User: The target is a thioredoxin domain-containing protein from Burkholderiales.

Target sequence: MMITRRHWIASLLLPAMPVPGKTPTFASNFEGAMLQDQEGRPFRLAALAGKSILYNFVYTGCSTVCPMQTRVLAEVQQGLAAKVRDQVHFVSVSLDPRNDSPMVLKAFALRMGADLAHWSFVTGRPSDIERVADQLRLFKATPEARRPDDHATSLWLADREGRLIQRYPGNPPDPARLVSELTQLQTLALPR

Starting minibinder: MLTEKEEAIEFLKYLKKNYLIAFRVAHAEKGILFSDGDDKDEAILKYAEPISKSPLYKKLKSQ

Computed backbone of the complex, before any changes:
């Protein structure tokens, strides 16, 4: 059976999953969540369809780990070749939505050196963020004892079809590994 | 001479060592998602046959 092609992506690298919805996607953890990006616009993960996505979770009130992690990710972003960077999007989701307004997130992102053309800093309703954090088991403490700074620092890589393919340590991230593996993923996905 | 399954096991070990992203994507194509530490050789043995049927595996193997 020939998968459509006027698209080689569909014919060789992507087509083993003929119905993307049958394989769990990382984005499904955000279903029903009302999210906003750093510009105050409604944020929809569907608008990033066809891109590889690297996710992390941030709390801008953190004094050490989140700034360090975000600066290293900005270095990764700058280290990607332009054609890879155009096909990869970074999504940083706040775990402190009551304090991390879109304006606060944007200021944080710019201070850390993020290129916002290919990176969204995302906040949302506190109840939605709490549900996402529970589904992803981001906190070690019980719900009653949770604090924003008590969370997993992992990075999650989803491919162009939204499949979670790798978790990375994020404290600290390994920038050379991330550049290499994000580039390799795009080589698998590129038409030729 | 190796069987098809034995060849798949050896090639997947090669991918795990040398091309981890291809290893991970080949598993994800079959709906097999790893958590940290789950990509042990025992997992390779369990999933080698179904992965050997995938289009991505066949493409990588032919290179």
């Amino acid at each position: 059976m020939m998968i459509t092609r006027r698209h080689w992506i569909a014919s060789l690298l992507l087509p083993a999953m003929p119905v993307p919805g049958k394989t769990p996607t990382f984005a499904s953890n955000f279903e029903g969540a009302m999210l906003q990006d750093q510009e105050g616009r409604p944020f929809r993960l569907a608008a990033l369809a066809g891109k590889s996505i690297l996710y992390n979770f941030v709390y801008t009130g953190c004094s050490t780990v989140c700034p360090m992690q975000t600066r290293v990710l900005a270095e990764v972003q700058q280290g990607l070749a332009a054609k890879v960077r155009d096909q990869v999007h970074f999504v940083s989701v706040s775990l402190d939505p009551r304090n991390d307004s879109p304006m606060v997130l944007k200021a944080f992102a710019l201070r850390m050196g993020a290129d916002l053309a290919h990176w969204s800093f995302v906040t949302g309703r506190p109840s939605d963020i709490e549900r996402v954090a529970d589904q992803l088991r981001l906190f070690k403490a019980t719900p009653e004892a949770r604090r924003p700074d008590d969370h997993a620092t992992s990075l999650w890589l989803a491919d162009r079809e939204g499949r979670l393919i790798q978790r990375y340590p994020g404290n600290p991230p390994d920038p050379a590994r991330l550049v290499s593996e994000l580039t390799q993923l795009q080589t698998l996905a590129l038409p030729r | 001479m190796l069987t098809e399954k034995e060849e798949a096991i050896e090639f997947l070990k090669y991918l795990k060592k040398n091309y981890l992203i291809a290893f991970r994507v080949a598993h994800a194509e079959k709906g097999i998602l790893f958590s940290d530490g789950d990509d042990k050789d025992e997992a390779i043995l369990k999933y080698a046959e179904p992965i050997s049927k995938s289009p991505l595996y066949k493409k990588l193997k032919s290179q």

Reply: All structures and binding effects here are computed from modelled interfaces rather than measured.

User: Binder residue E42, in helix 3, has no lasting contact with the target. I can only afford improvements. Does E42K qualify?

Reply: It qualifies: predicted binding rises sharply, making this the incumbent. K42 makes no lasting contact either, but the binder repositions. Its R24 gains a salt bridge to target E181, and its L33 meets target L164 and I165. The charge reversal presumably acts indirectly.

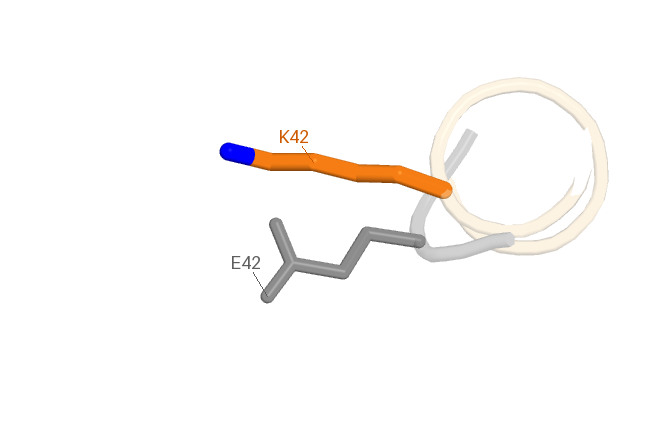
E42K, with no target residue near enough to draw; close-ups show old side chains gray, new ones orange and target residues blue. These views use one predicted model apiece and draw its polar contacts as dashes; the text counts only contacts that most of the models share.

User: V25, in helix 2, touches target I165 and L188, while K46 and K59 lack stable contacts. Would V25M/K46A/K59F make the binder better?

Reply: Probably, yes, and it becomes the incumbent. M25 additionally reaches target D159, L185 and L190, A46 meets target M17, and F59 lies against target A189, L190 and P191. Binder G31 and I32 also engage the target around P20. Broader nonpolar contact may help, though no substitution is isolated.

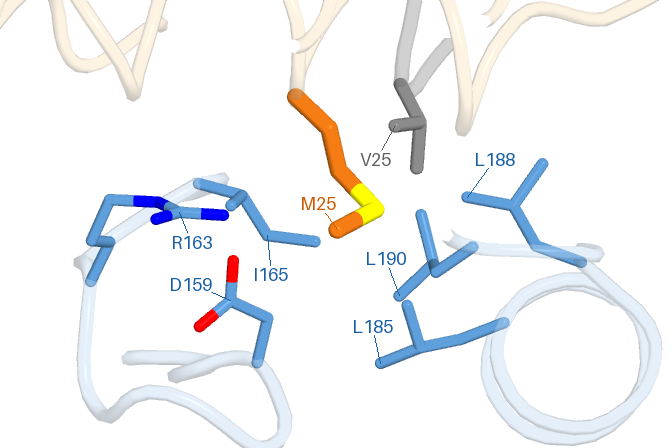
V25M beside target I165, L185, L188 and L190.

User: A22 touches target L188, S35 hydrogen-bonds to target R167, and F59 covers target A189 to P191. Judge A22K/S35I/F59I: does binding drop?

Reply: Yes, predicted binding drops steeply, with no reliable placement. Putting charge beside a leucine, removing a hydroxyl or losing the aromatic ring could each be responsible.

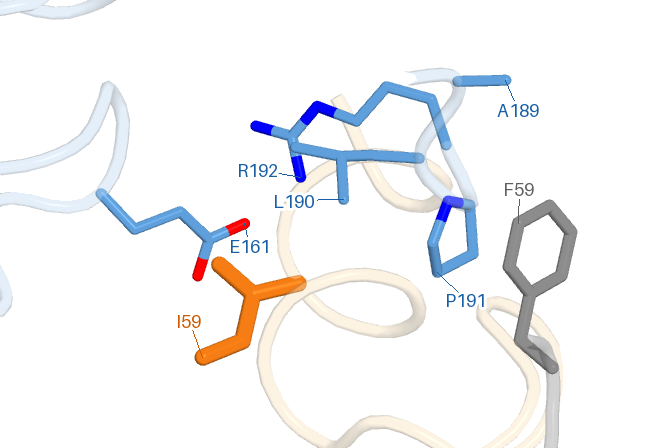
F59I, laid onto the earlier pose, near target A189, L190 and P191.

User: M25 spans the target patch around I165 and L188, K30 grazes target P20, and loop residue L33 lies along target L164 to Q166. Is M25V/K30Q/L33V a better or worse binder?

Reply: A better one, by prediction, and the new incumbent. V25 retains only target I165 and L188, Q30 has no lasting partner, and V33 keeps the leucine's partners. Binder F34 gains a backbone hydrogen bond with target I165 and binder L56 meets target P191, while binder A46 and Y47 lose their contacts. Valine suits extended backbones, so V33 might help the loop pair with the target strand.

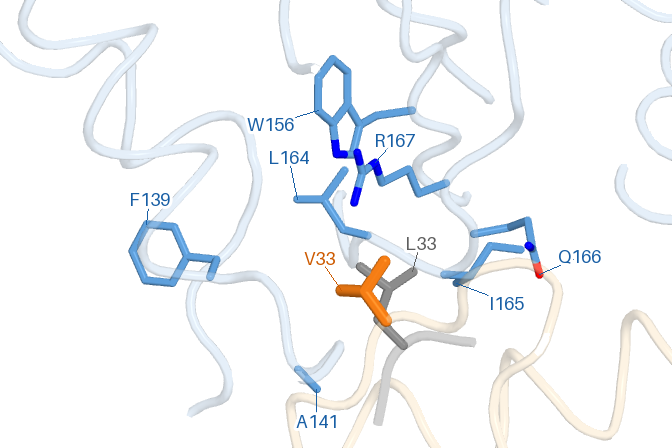
L33V beside target L164, I165 and Q166.

User: E29 hydrogen-bonds through its backbone to target T23, while A46 and Y47 now lack steady partners. Does E29S/A46G/Y47L sacrifice binding strength?

Reply: Yes, much predicted strength is sacrificed, and the docking becomes uncertain. The contacts hardly explain it, though serine and glycine may destabilize their helices.

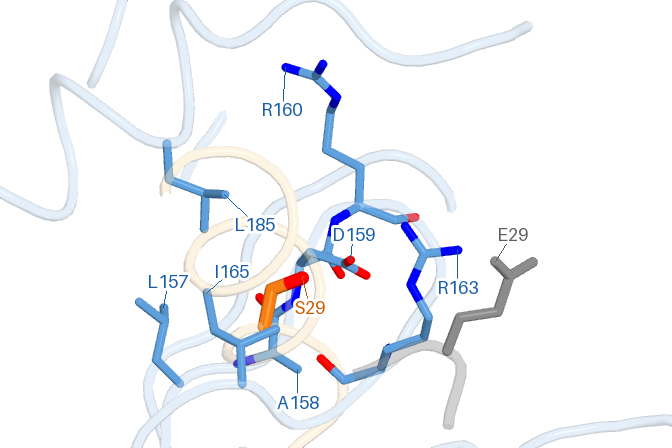
E29S, laid onto the earlier pose, near target D159, R160 and R163.

User: R24 hydrogen-bonds to target Q166 and forms a salt bridge with target E181, despite the nearby positive charge of target R177. A46 and Y47 have no regular contact. What does R24S/A46W/Y47V do to binding?

Reply: Predicted binding becomes much weaker, with no dependable arrangement. Serine lacks arginine's reach and charge, but the helix 3 substitutions may contribute too.

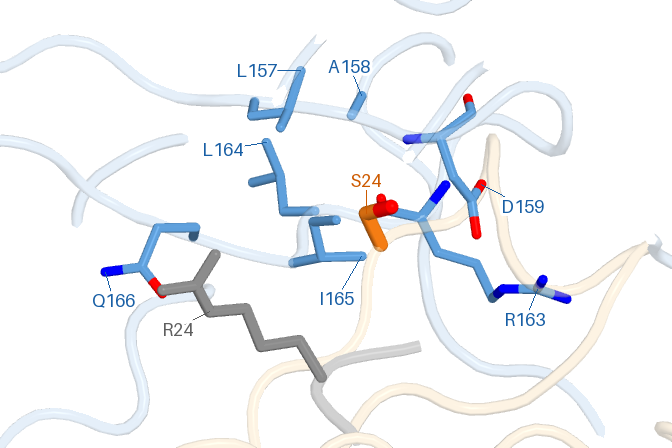
R24S, laid onto the earlier pose, near target I165 and Q166.

User: V25 touches target I165 and L188, A28 touches target R163 and I165, and F34's backbone bonds to target I165 through R167. Does V25I/A28R/F34H qualify as an improvement?

Reply: It doesn't; modelled binding falls heavily and no convincing complex emerges. Position 25 has accommodated methionine, so I suspect a bulky positive R28 beside target R163, or the more polar H34.

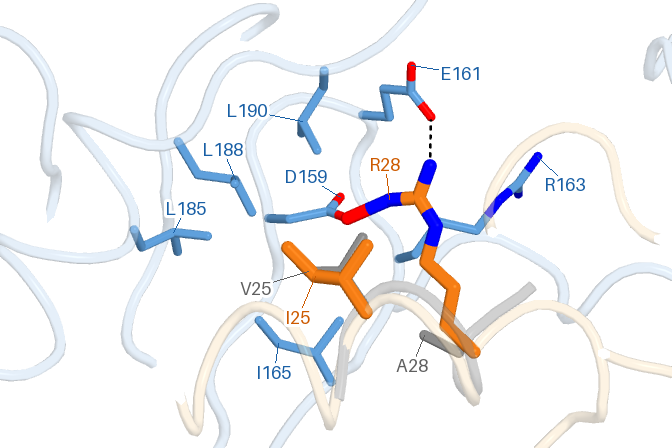
A28R and V25I near target R163, I165 and L188.

User: I32 brushes target L164, G37 has no steady partner, and L56, in helix 4, touches target P191. Would I32M/G37F/L56F improve the binder?

Reply: Probably not; it looks far worse. M32 and F37 find no lasting partners, and F56 meets target L188 instead. The binder moves, gaining a salt bridge from its E29 to target R163, but its V33 and F34 lose their contact and backbone bond with target I165. The new bridge apparently cannot compensate.

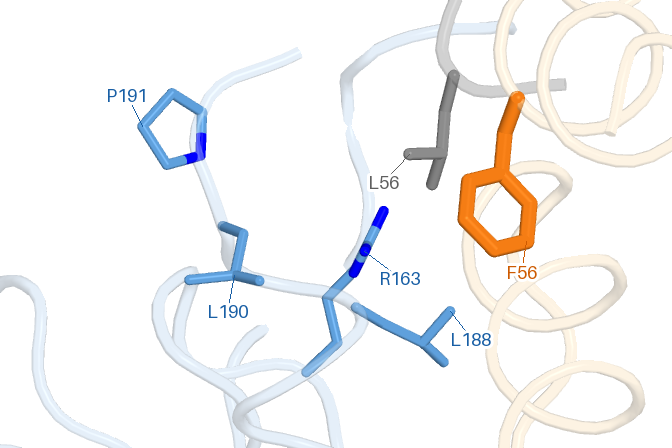
L56F near target L188, L190 and P191.

User: Loop residue D36 forms a salt bridge with target R177. Judge D36N: does binding drop?

Reply: Yes, sharply, in the prediction. N36 only skims target R167, and the binder shifts. Its A22 leaves target L188, its V33 leaves target Q166, and its F34 loses the backbone bond with target I165. Asparagine is similar in size but neutral, suggesting that the negative charge helps anchor the loop.

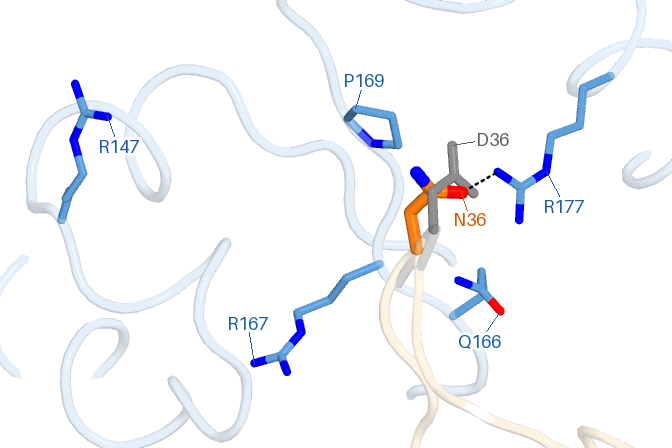
D36N near target R167 and R177.

User: A22 rests on target L188, while V33 and F34 run along target L164 to R167. Is A22E/V33M/F34D better or worse?

Reply: It is predicted to be much worse, with no trustworthy binding mode. Two nonpolar positions become charged, which may be costly beside a largely hydrophobic surface, although M33 could share the blame.

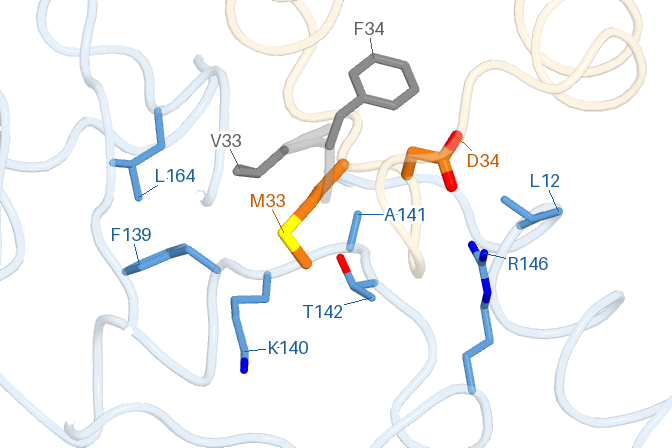
V33M and F34D, laid onto the earlier pose, near target F139, A141 and L164.

User: Y19 touches target L188, G37 has no stable contact, and Q63 grazes target A189. Does Y19L/G37T/Q63K sacrifice strength?

Reply: Yes, predicted strength falls greatly, and the placement is unresolved. Leucine may cover target L188 less well than a ring, or the loop may need glycine's flexibility.

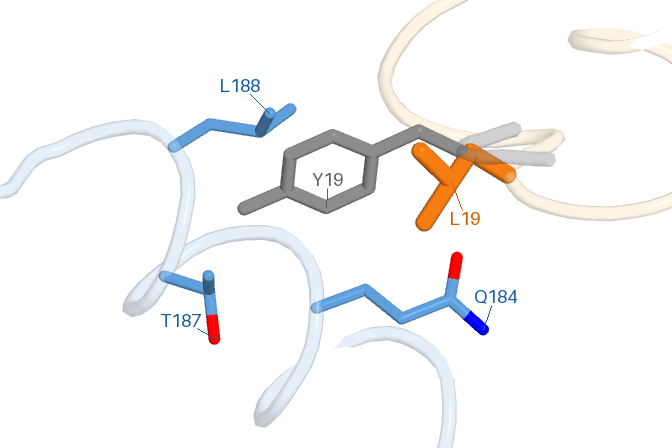
Y19L near target Q184, T187 and L188.

User: R24 engages target Q166 and E181, D38 lacks a steady partner, and Q63 skims target A189. What consequence does R24K/D38A/Q63I have?

Reply: Binding is expected to be far weaker, and no credible complex forms. Lysine keeps the charge but may not bridge both partners as arginine does. The other substitutions cloud that inference.

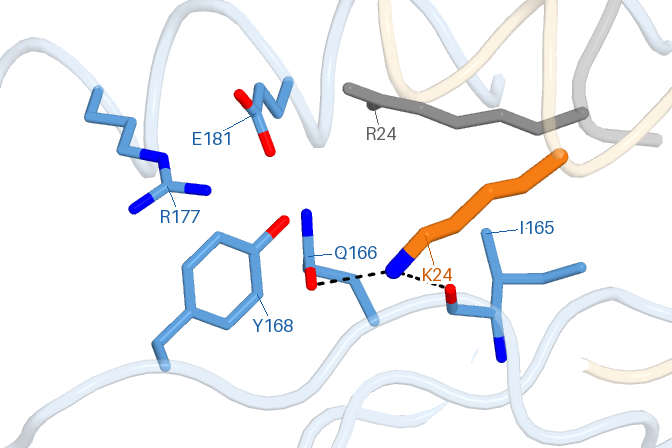
R24K near target Q166, R177 and E181.

User: R24 links target Q166 and E181, V33 lines target L164 to Q166, and G37 has no regular contact. Does R24Y/V33Y/G37Y count as an improvement?

Reply: It doesn't; computed binding goes down a long way. Y24 still hydrogen-bonds to target Q166 but has no salt bridge. Y33 touches target W156, L164, I165 and R167, and Y37 brushes target L12. The binder is displaced, and its F34 loses the backbone bond to target Q166. Extra aromatic contact seemingly cannot replace these polar links.

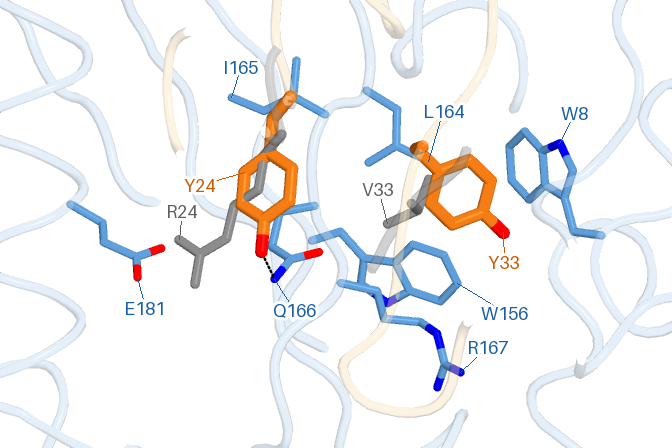
V33Y and R24Y near target W156, Q166 and E181.

User: Loop residue D39 makes no persistent target contact. Would D39W make the binder better?

Reply: Probably not; it looks much worse. W39 finds no partner either, yet the binder moves and loses the same A22, V33 and F34 contacts as with D36N. The effect seems indirect, perhaps through loop shape or charge.

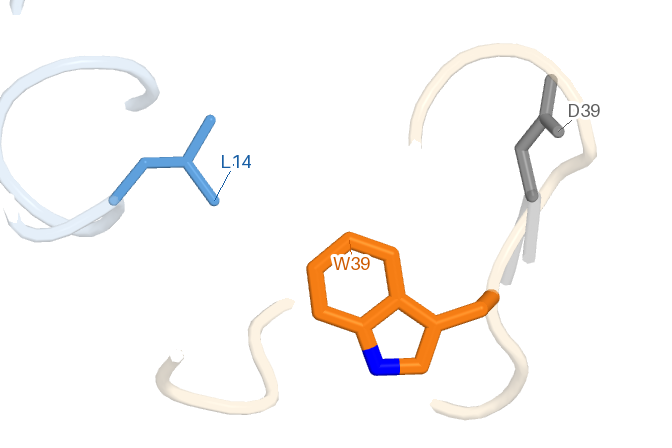
D39W near target L14.

User: I21, in helix 2, lies against target Q184 and L185. Judge I21L: does binding drop?

Reply: Yes, predicted binding drops. L21 keeps both partners and adds target E181, but binder A22 loses target L188. The different branching may alter how the helix seats.

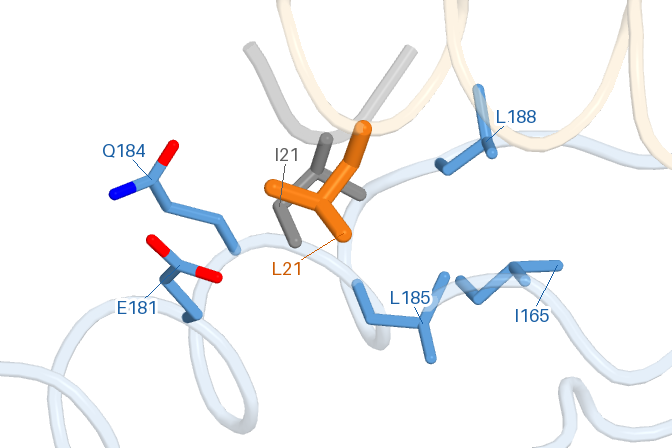
I21L beside target E181, Q184, L185 and L188.

User: V33 and F34 hold target L164 to R167, while Y47 has no lasting contact. Is V33M/F34Y/Y47W better or worse?

Reply: Far worse, by prediction. M33 and Y34 disengage, and W47 meets target P18. In the altered pose, binder L56 trades target P191 for L188 and binder F59 reaches target R192, but the salt bridges from binder R24 and D36 vanish. The larger loop residues may disrupt the strand pairing.

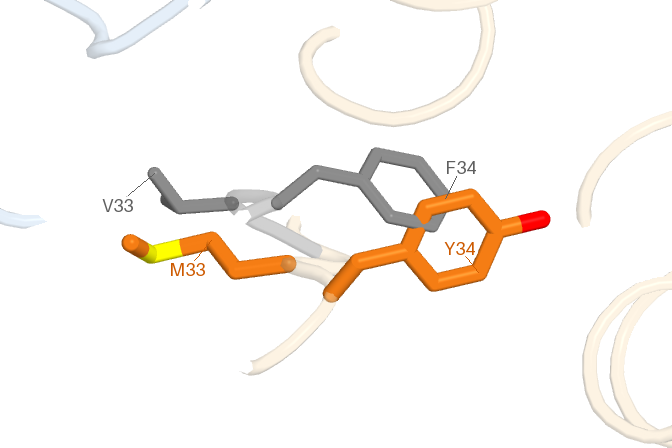
V33M and F34Y, with the old binder laid onto the new pose and no target residue near enough to draw.

User: E29's backbone bonds to target T23, S35 grazes target Q166 and R167, and Q63 brushes target A189. Does E29W/S35N/Q63N sacrifice strength?

Reply: Yes, a great deal of predicted strength. W29 lies against target R163, N35 hydrogen-bonds to target R167, and N63 has no steady partner. Binder A28 loses target R163, and binder F34 loses its backbone bond with target I165, which may outweigh the gains.

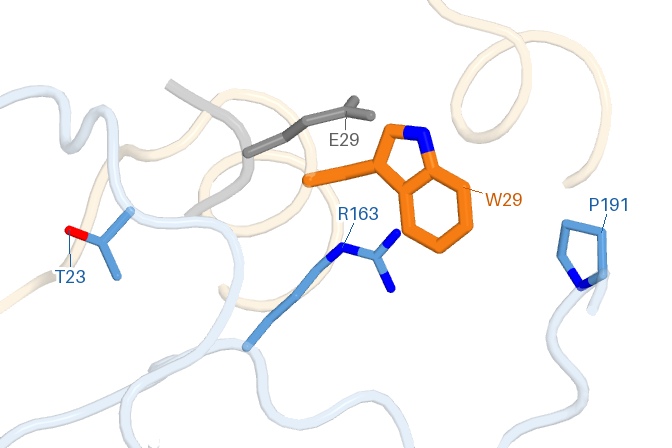
E29W near target T23 and R163.

User: Which design is best overall, and what does this target want?

Reply: The fourth, with K30Q/L33V/E42K/K46A/K59F relative to the start. Its predicted binding is far better, and its interface is confidently modelled.

Final sequence: MLTEKEEAIEFLKYLKKNYLIAFRVAHAEQGIVFSDGDDKDKAILAYAEPISKSPLYKFLKSQ

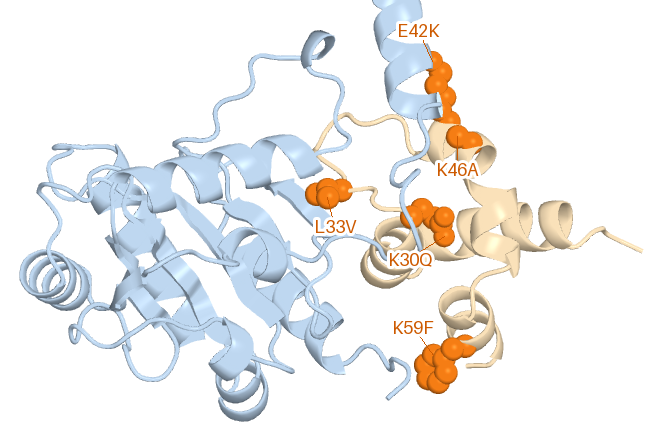
The final complex, with the target pale blue, the binder pale orange and side chains that differ from the start as orange spheres.

The predictions favor a binder loop paired with the target strand at I165 to R167, with compact V33 and the backbone bonds of F34. Several much weaker designs lose one or more of those bonds.

They also favor nonpolar cover for target I165, L185 and L188, from binder Y19, isoleucine rather than leucine at 21, and small A22, V25 and A28. Binder L56 and F59 cover the target's tail around P191. Charge is favored at binder R24, facing target E181, and D36, facing target R177, along with lysine at 42 despite its lack of contact.

The predictions argue against neutralizing D36 or putting tryptophan at 39. Replacing R24, charging positions 22, 28 or 34, and enlarging 33 or 37 also look unfavorable, though that evidence comes only from combined substitutions.